# Tuning an antibody Fv against a staphylococcal CbiX/SirB domain

The target is a CbiX/SirB N-terminal domain-containing protein from Staphylococcus.

Target sequence: MNGNIIVAHGMRHGRQNQALEAFISELVKDDIHPYDIAFLESEHQDLETVMTTLIQSGVDPFNIVPLLLFSAMHYLKELPNLVHDLKRRYPHIKVEVR

Starting Fv, with heavy and light chains each numbered sequentially: VH: EVKLVESGGGLVQPGGSLKLSCAASGIDDGVYKMSWVRQTPEKRLEWVAYISSIGSRTYYPDTVKGRFTISRDNAKNSLYLQMSSLRSEDTAMYYCARIYIEGRKLGYMDVWGAGTTVTVSS VL: DIQMTQSPSSLSASLGGKVTITCKASQDIGNYLAWYQHKPGKGPRLLIQYISNLQPDIPSRFTGSGSGRDYSFSISNLEPEDIAIYYCLQSDYGRTFGGGTQLEIK

Predicted complex (target, then binder):
């Protein structure tokens, strides 16, 4: 079962990320593939939680789609480091970052 | 049944350090985040630290930022709170808590330990 | 930081009665609100999350409501085991507990 995740930087305020999630969901509502949405800078619905929950549900492989709303430097370092840490915990998952 | 047991509390002088531990048992390898929360002698509850499921993110309120460090060892199902530069205001019962995740979203602290007492007194 | 003002600080009520506790947030916190029960010698117990969603095994006589900045928690048909301190919690940004309400039953 394929895991498709849109990753935005997000913010720590949960309400602001709820608004951003609603916006992203509207943008992709006509896509054939279901997407999960995750945030890098959040205590809520963070990529780590979304991915580990899906991994434990048997989801593999993963396609991670970064949404560039802010500085690309965050994606160039933060996202690969997090993916690396997750693959250390779950060494058999296959992850592609696009 | 998930159980959390705190340890490492005690009496310490102002400016001192103390490390708390929290041992988790009955965990089904689920996804969980952890927090430390303290109850003051005035019966106020104060959140003092948060750590993500694999430890990639930590957050602290300003009252303890720079003095407290949360960490976890998932191989041992253990959570830690390193406290330094302790003040009398840090006197409290310290609880560890598991954050329940519902629908791939951050939930609320649903399982708590019984606490360990820290007393900061000269 | 988001402040939570909880009222009243203490309550006394009769068995079988009803009480209401309120929390007011310093800013809009949406649905990031929970209610906890705390008894001596134990850790706090989660009763309600997301304003009104009861946890498993919590009786329906516990209710929560509210929106924006203003939230209420009620216990009906009071029983002796309801003697505790009750706290609201916001989790929109960090975590802030209300000041607590000590419930006594006469």

All structures and binding outcomes here were computed, and none was measured.

## The heavy and light loops beside the target's helices

The first step combined heavy R104K + light Y32H. R104 formed a salt bridge with target D36 and lay against T53 and L54. Y32 nestled among target G14, R15, Q18 and H44, hydrogen-bonding to Q18 and the G14 backbone. The pair ranked lower than the starting design. Lysine preserved the arginine's contacts, but histidine touched only G14, so the smaller ring was the likelier cause.

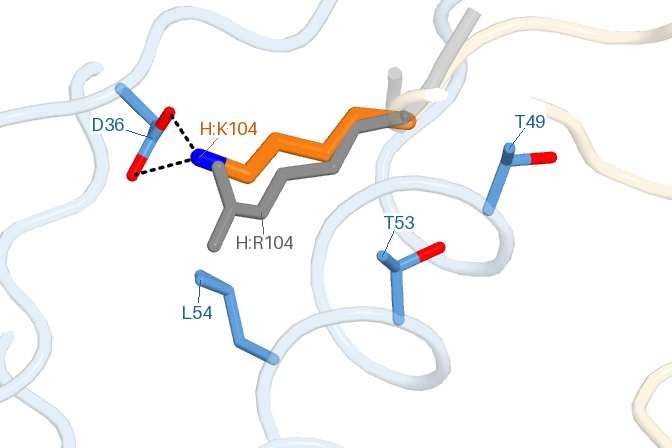
Heavy R104K near target D36, T49, T53 and L54, with the old side chain in gray, the new one in orange and target residues in blue. The close-ups each come from a single predicted structure, whose polar contacts are dashed; the discussion ignores those that don't recur across predictions.

Next came heavy V31T + light I29D. V31 rested against target T49 and T52, while I29 only grazed R15. The modelled interaction got weaker. Threonine merely brushed target T52, Q56 and Y90, aspartate found no partner, and light Y32 lost touch with R15. Both mutations made a hydrophobic position polar, and a charge at light 29, which usually supports its loop from within, may have unsettled CDR-L1.

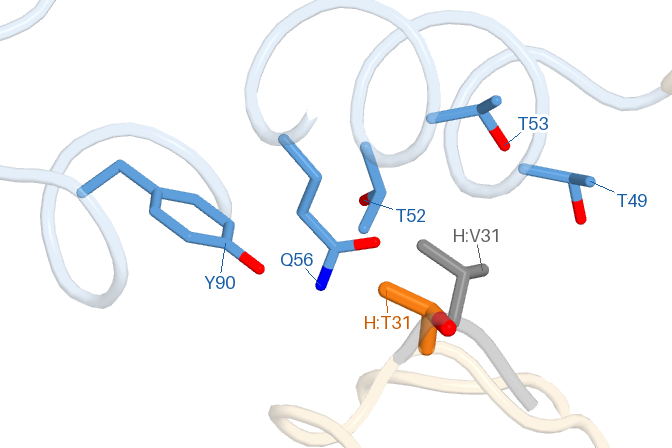
Heavy V31T with target T49, T52, T53, Q56 and Y90.

Light Q27L + Y32N changed a residue that skimmed target H13, along with the tyrosine lying among G14, R15, Q18 and H44. This step was expected to hurt binding. Leucine made no lasting contact, and asparagine only fleetingly reached the tyrosine's partners. A short amide probably could not fill the space of the ring.

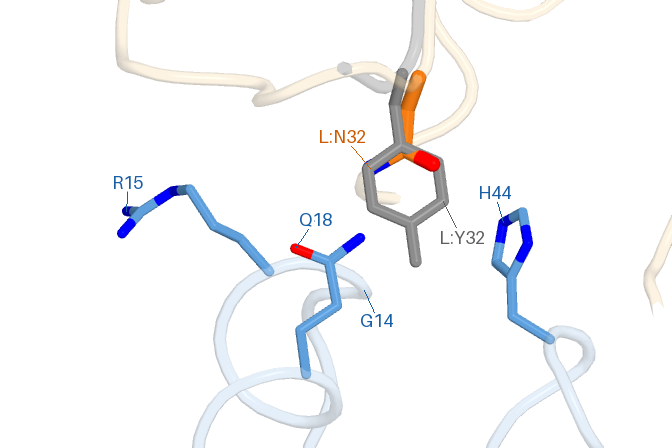
Light Y32N with target G14, R15, Q18 and H44.

In heavy I101S + light S91Y, the outgoing isoleucine leaned on target T49, and the outgoing serine hydrogen-bonded to target H44 through its own backbone. The design ranked lower. Neither replacement held on to the target. Serine was plausibly too small to cover T49, and the bulky tyrosine may have displaced the light-chain backbone.

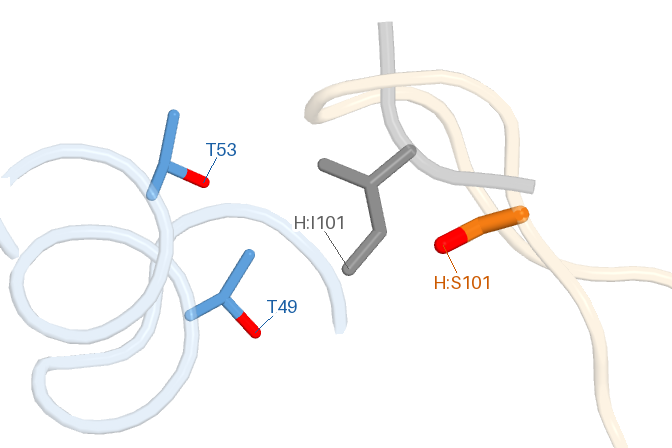
Heavy I101S with target T49 and T53.

Heavy D29T + light R95T removed two charges. D29 had a backbone hydrogen bond to target Q56, and R95 a salt bridge to target E43. The modelled interaction weakened. Neither threonine engaged the target, and new contacts elsewhere, including a salt bridge from heavy D28 to target R89, did not compensate. Losing the positive partner of E43 was one likely cost.

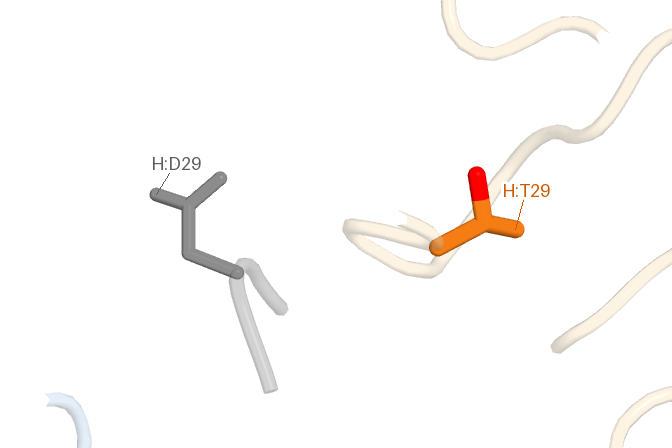
Heavy D29T, with the old binder laid onto the new pose and no target residue close enough to be drawn.

## CDR-H2 and the target's acidic patch

Heavy R57Y + light Y93R came next. R57 formed salt bridges with target E41 and E78 and a hydrogen bond to the L40 backbone. Y93 lay against target R12 and H13 and hydrogen-bonded to R12. The pair ranked lower, and its pose was too uncertain for contacts to be read. Removing a positive charge from an acidic patch and adding one beside an arginine could each have contributed.

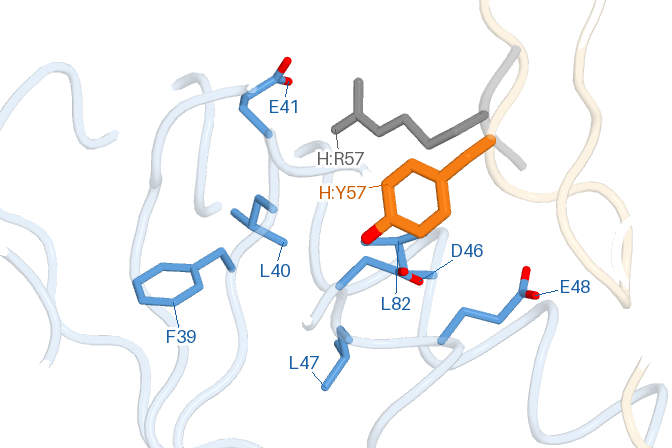
Heavy R57Y with target F39, L40, E41, D46, L47, E48 and L82.

Heavy R57E + light Y32R reversed the charge facing target E41 and E78 and replaced the ring beside target R15. The modelled interaction became far weaker. Again no reliable pose emerged, so repulsion between like charges at both sites remained only an inference.

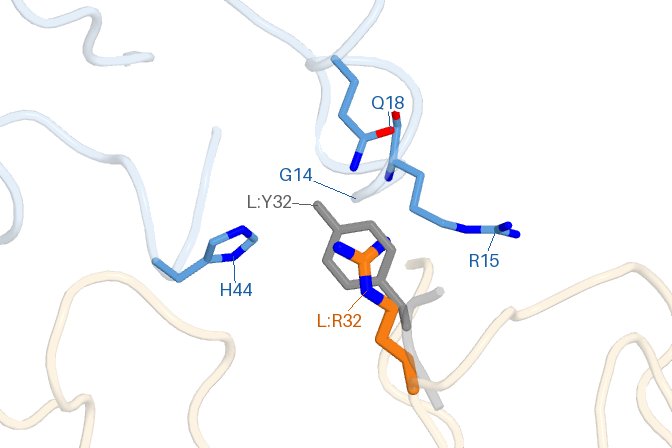
Light Y32R with target G14, R15, Q18 and H44.

The following step, heavy R57K + light G94R, changed the same arginine and a glycine that lightly touched target R12 and E43. It ranked higher and replaced the starting design as the current lead. K57 kept the hydrogen bond to the L40 backbone and the salt bridge to E78, though not the one to E41. R94 only brushed E43. These contacts did not explain the gain, but retaining one positive charge and adding another may have suited this acidic surface.

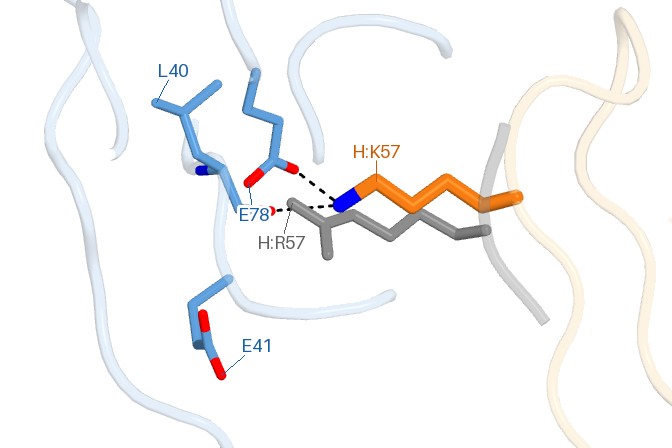
Heavy R57K with target L40, E41 and E78.

## The central contacts of CDR-H2 and CDR-L3

Heavy I54V + light D92G shortened two well-connected residues of the new lead. I54 sat against target E48, D85, L86 and R89, with a backbone hydrogen bond to E48. D92 lay along target H13 and R15 and hydrogen-bonded to H13, H44 and the backbone of G14 and R15. The result ranked far lower. Valine no longer reached D85 or L86, and glycine kept only its backbone bonds to G14 and H44. Lost hydrophobic contact and lost hydrogen bonds could both have mattered.

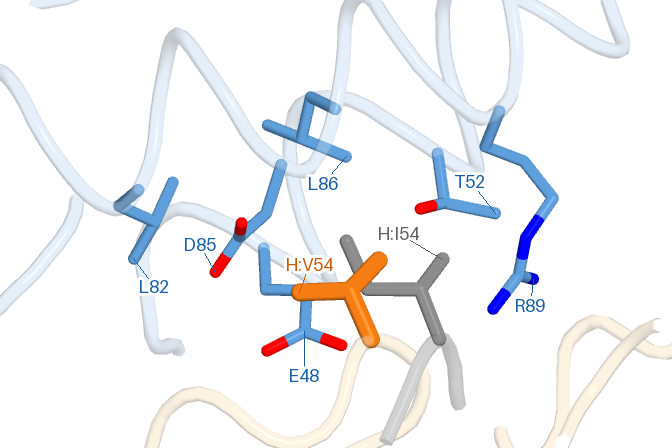
Heavy I54V with target E48, T52, L82, D85, L86 and R89.

Light D92H + R94S altered that aspartate again, together with the arginine hovering near target E43. The mutations were expected to hurt. Histidine still bonded to the backbone of target G14 and R15 but lost the hydrogen bonds to H13 and H44, while serine only skimmed R12 and E43. The pair may have matched local charges less well, having given up an acid near R15 and a base near E43.

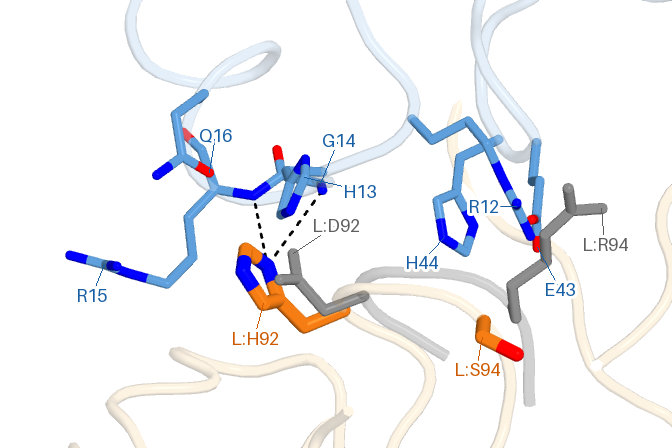
Light D92H + R94S with target R12, H13, G14, R15, Q16, E43 and H44.

Light Y32F + Y93I replaced two tyrosines. Y32 hydrogen-bonded to target G14 and Q18, and Y93 rested on R12 and H13. The design ranked about level with the current lead and was not kept. Phenylalanine lost the hydrogen bonds yet still fitted against G14, R15, Q18 and H44, and isoleucine still covered R12 and H13. This suggested that the six-membered ring at light 32 mattered more than its hydroxyl.

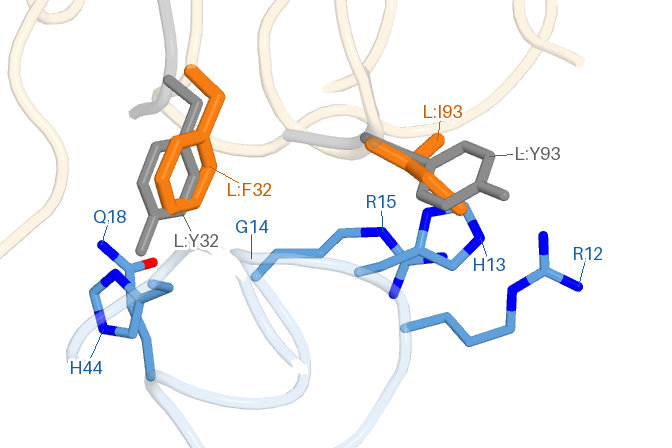
Light Y32F + Y93I with target R12, H13, G14, R15, Q18 and H44.

## Around the target's H44 and G14 loops

In heavy K33P + L106V, the lysine being replaced had a salt bridge to target D46 and hydrogen bonds to T49 and the E43 backbone. The leucine touched target H44. The modelled interaction got stronger, and this design became the current lead.

Proline made no persistent contact, but V106 lay against both H44 and T49 and formed a backbone-to-backbone hydrogen bond with H44. Light R94 also gained a salt bridge and a backbone hydrogen bond to target E43, while heavy D29 and V31 lost contacts with Q56 and T52, respectively. The more compact residues may have let the H44 loop settle closer, although neither mutation was tested alone.

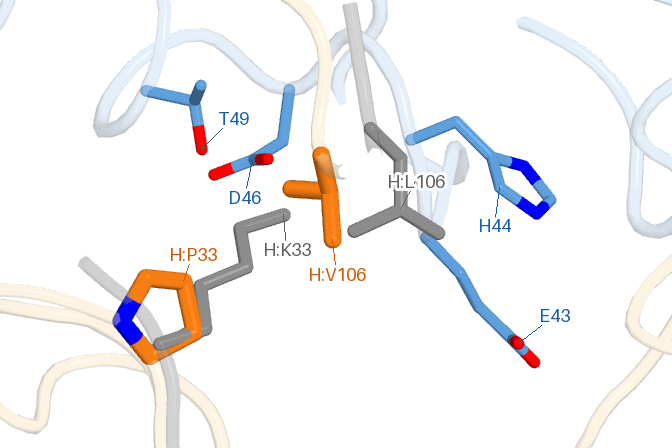
Heavy K33P + L106V with target E43, H44, D46 and T49.

Light Y32D + D92E changed both residues that hydrogen-bonded to the target G14 backbone, one also contacting Q18 and H44, the other H13, and both R15. This step ranked far lower. The pose shifted, D32 lost hold of the target, and E92 stayed against H13, G14 and R15 with fewer hydrogen bonds. The salt bridge from heavy K105 to target E21 also disappeared. Removing the ring probably left a gap, and the longer glutamate may have fitted the loop less precisely.

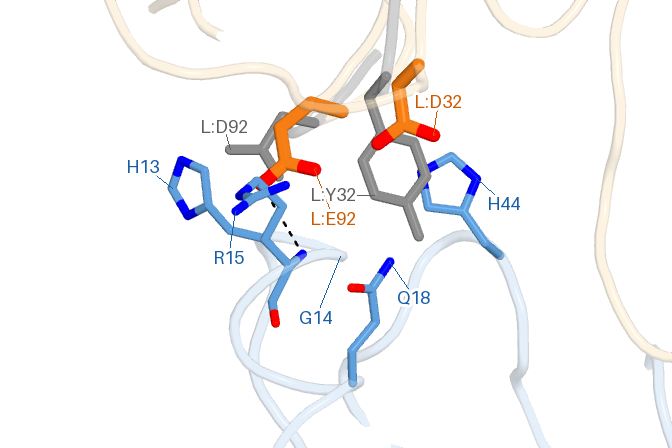
Light Y32D + D92E with target H13, G14, R15, Q18 and H44.

## The rim of the interface

Light Q55L + Y93L paired a position that did not engage the target with the tyrosine covering target R12 and H13. The modelled interaction was essentially unchanged, so the current lead stayed. L55 remained out of contact, and L93 took over the tyrosine's partners. As with isoleucine, a nonpolar side chain seemed sufficient at light 93.

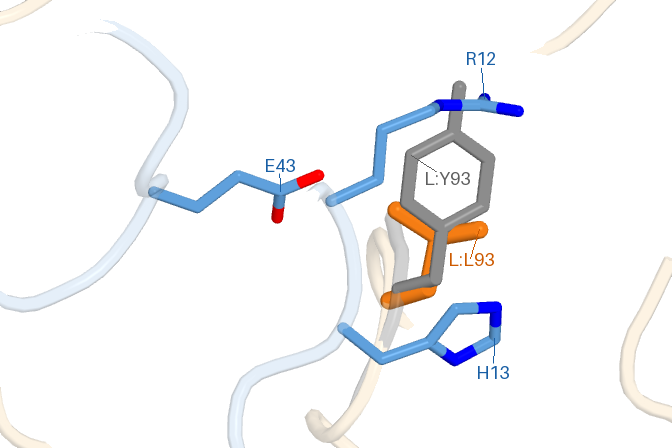
Light Y93L with target R12, H13 and E43.

Heavy G30E + light Y93L repeated that tyrosine mutation alongside a change to a glycine that grazed target Q56. The ranking held about steady, and neither mutation was carried forward. Leucine again covered R12 and H13, and glutamate settled against Q56, a peripheral contact that apparently added little.

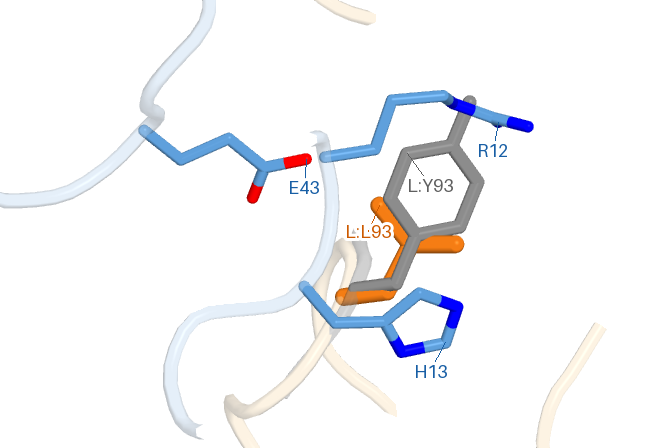
Light Y93L beside target R12, H13 and E43.

In heavy S53A + E102I, the serine bonded to target E48 through its backbone, and the glutamate had no regular partner on the target. The pair was expected neither to help nor to hurt, and it was set aside. Alanine kept the backbone bond, which needs no hydroxyl, and isoleucine stayed clear of the target.

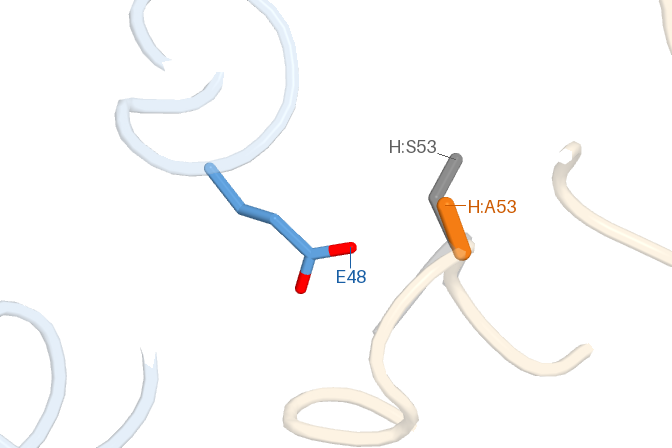
Heavy S53A with target E48.

Heavy G30E + Y108F revisited the glycine near target Q56 and changed a tyrosine that made no sustained contact. It ranked about the same as the current lead, which was retained. This time glutamate only brushed Q56, and phenylalanine remained out of contact, so both positions appeared marginal to the interface.

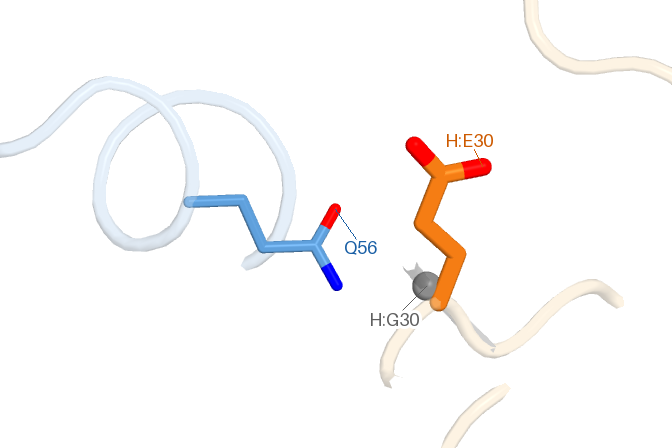
Heavy G30E with target Q56.

## The resulting design and the target's preferences

The best design overall carried heavy K33P + R57K + L106V and light G94R. It ranked far higher than the starting Fv, although its predicted interface was only moderately confident.

Final sequences: VH: EVKLVESGGGLVQPGGSLKLSCAASGIDDGVYPMSWVRQTPEKRLEWVAYISSIGSKTYYPDTVKGRFTISRDNAKNSLYLQMSSLRSEDTAMYYCARIYIEGRKVGYMDVWGAGTTVTVSS VL: DIQMTQSPSSLSASLGGKVTITCKASQDIGNYLAWYQHKPGKGPRLLIQYISNLQPDIPSRFTGSGSGRDYSFSISNLEPEDIAIYYCLQSDYRRTFGGGTQLEIK

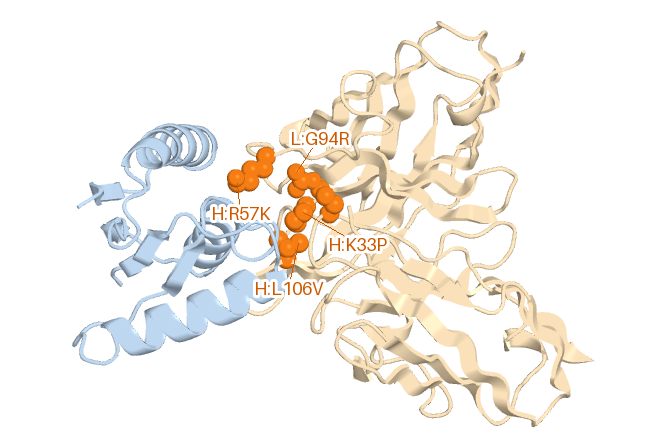
The whole final complex, with the target in pale blue, the binder in pale orange and the side chains that differ from the start as orange spheres.

Because every step changed two residues, the preferences at single positions are inferences. Along target R12 to Q18, the predictions favored tyrosine or phenylalanine at light 32 and aspartate at light 92, hydrogen-bonded to the H13 to R15 stretch. Light 93 accepted tyrosine, leucine or isoleucine over R12 and H13.

Facing the target's acidic residues, the predictions favored positive side chains: arginines at light 94 and 95 for E43, and lysine or arginine at heavy 57. In the final model, K57 bonded to the L40 backbone and touched D46, though its salt bridge to E78 was gone. Heavy R104 and K105 paired with target D36 and E21. Not every salt bridge was needed, since the design improved when heavy K33 gave way to proline alongside L106V.

The favored hydrophobic contacts came from heavy I54 against target L86 and its neighbors, I101 against T49, and V106 against H44 and T49. Heavy S52 and S56 and the backbone of that loop held target E48 through hydrogen bonds, while the backbone of light S91 held H44.

The predictions argued against replacing the light 32 ring with a smaller or charged residue, exchanging light D92, shortening heavy I54 or I101, or putting a bulky residue at light 91. They also disfavored removing the positive charge at heavy 57 or light 95 and placing arginine beside target R12 or R15. The mutations tried at heavy 30, 53, 102 and 108 and light 55 offered little predicted benefit.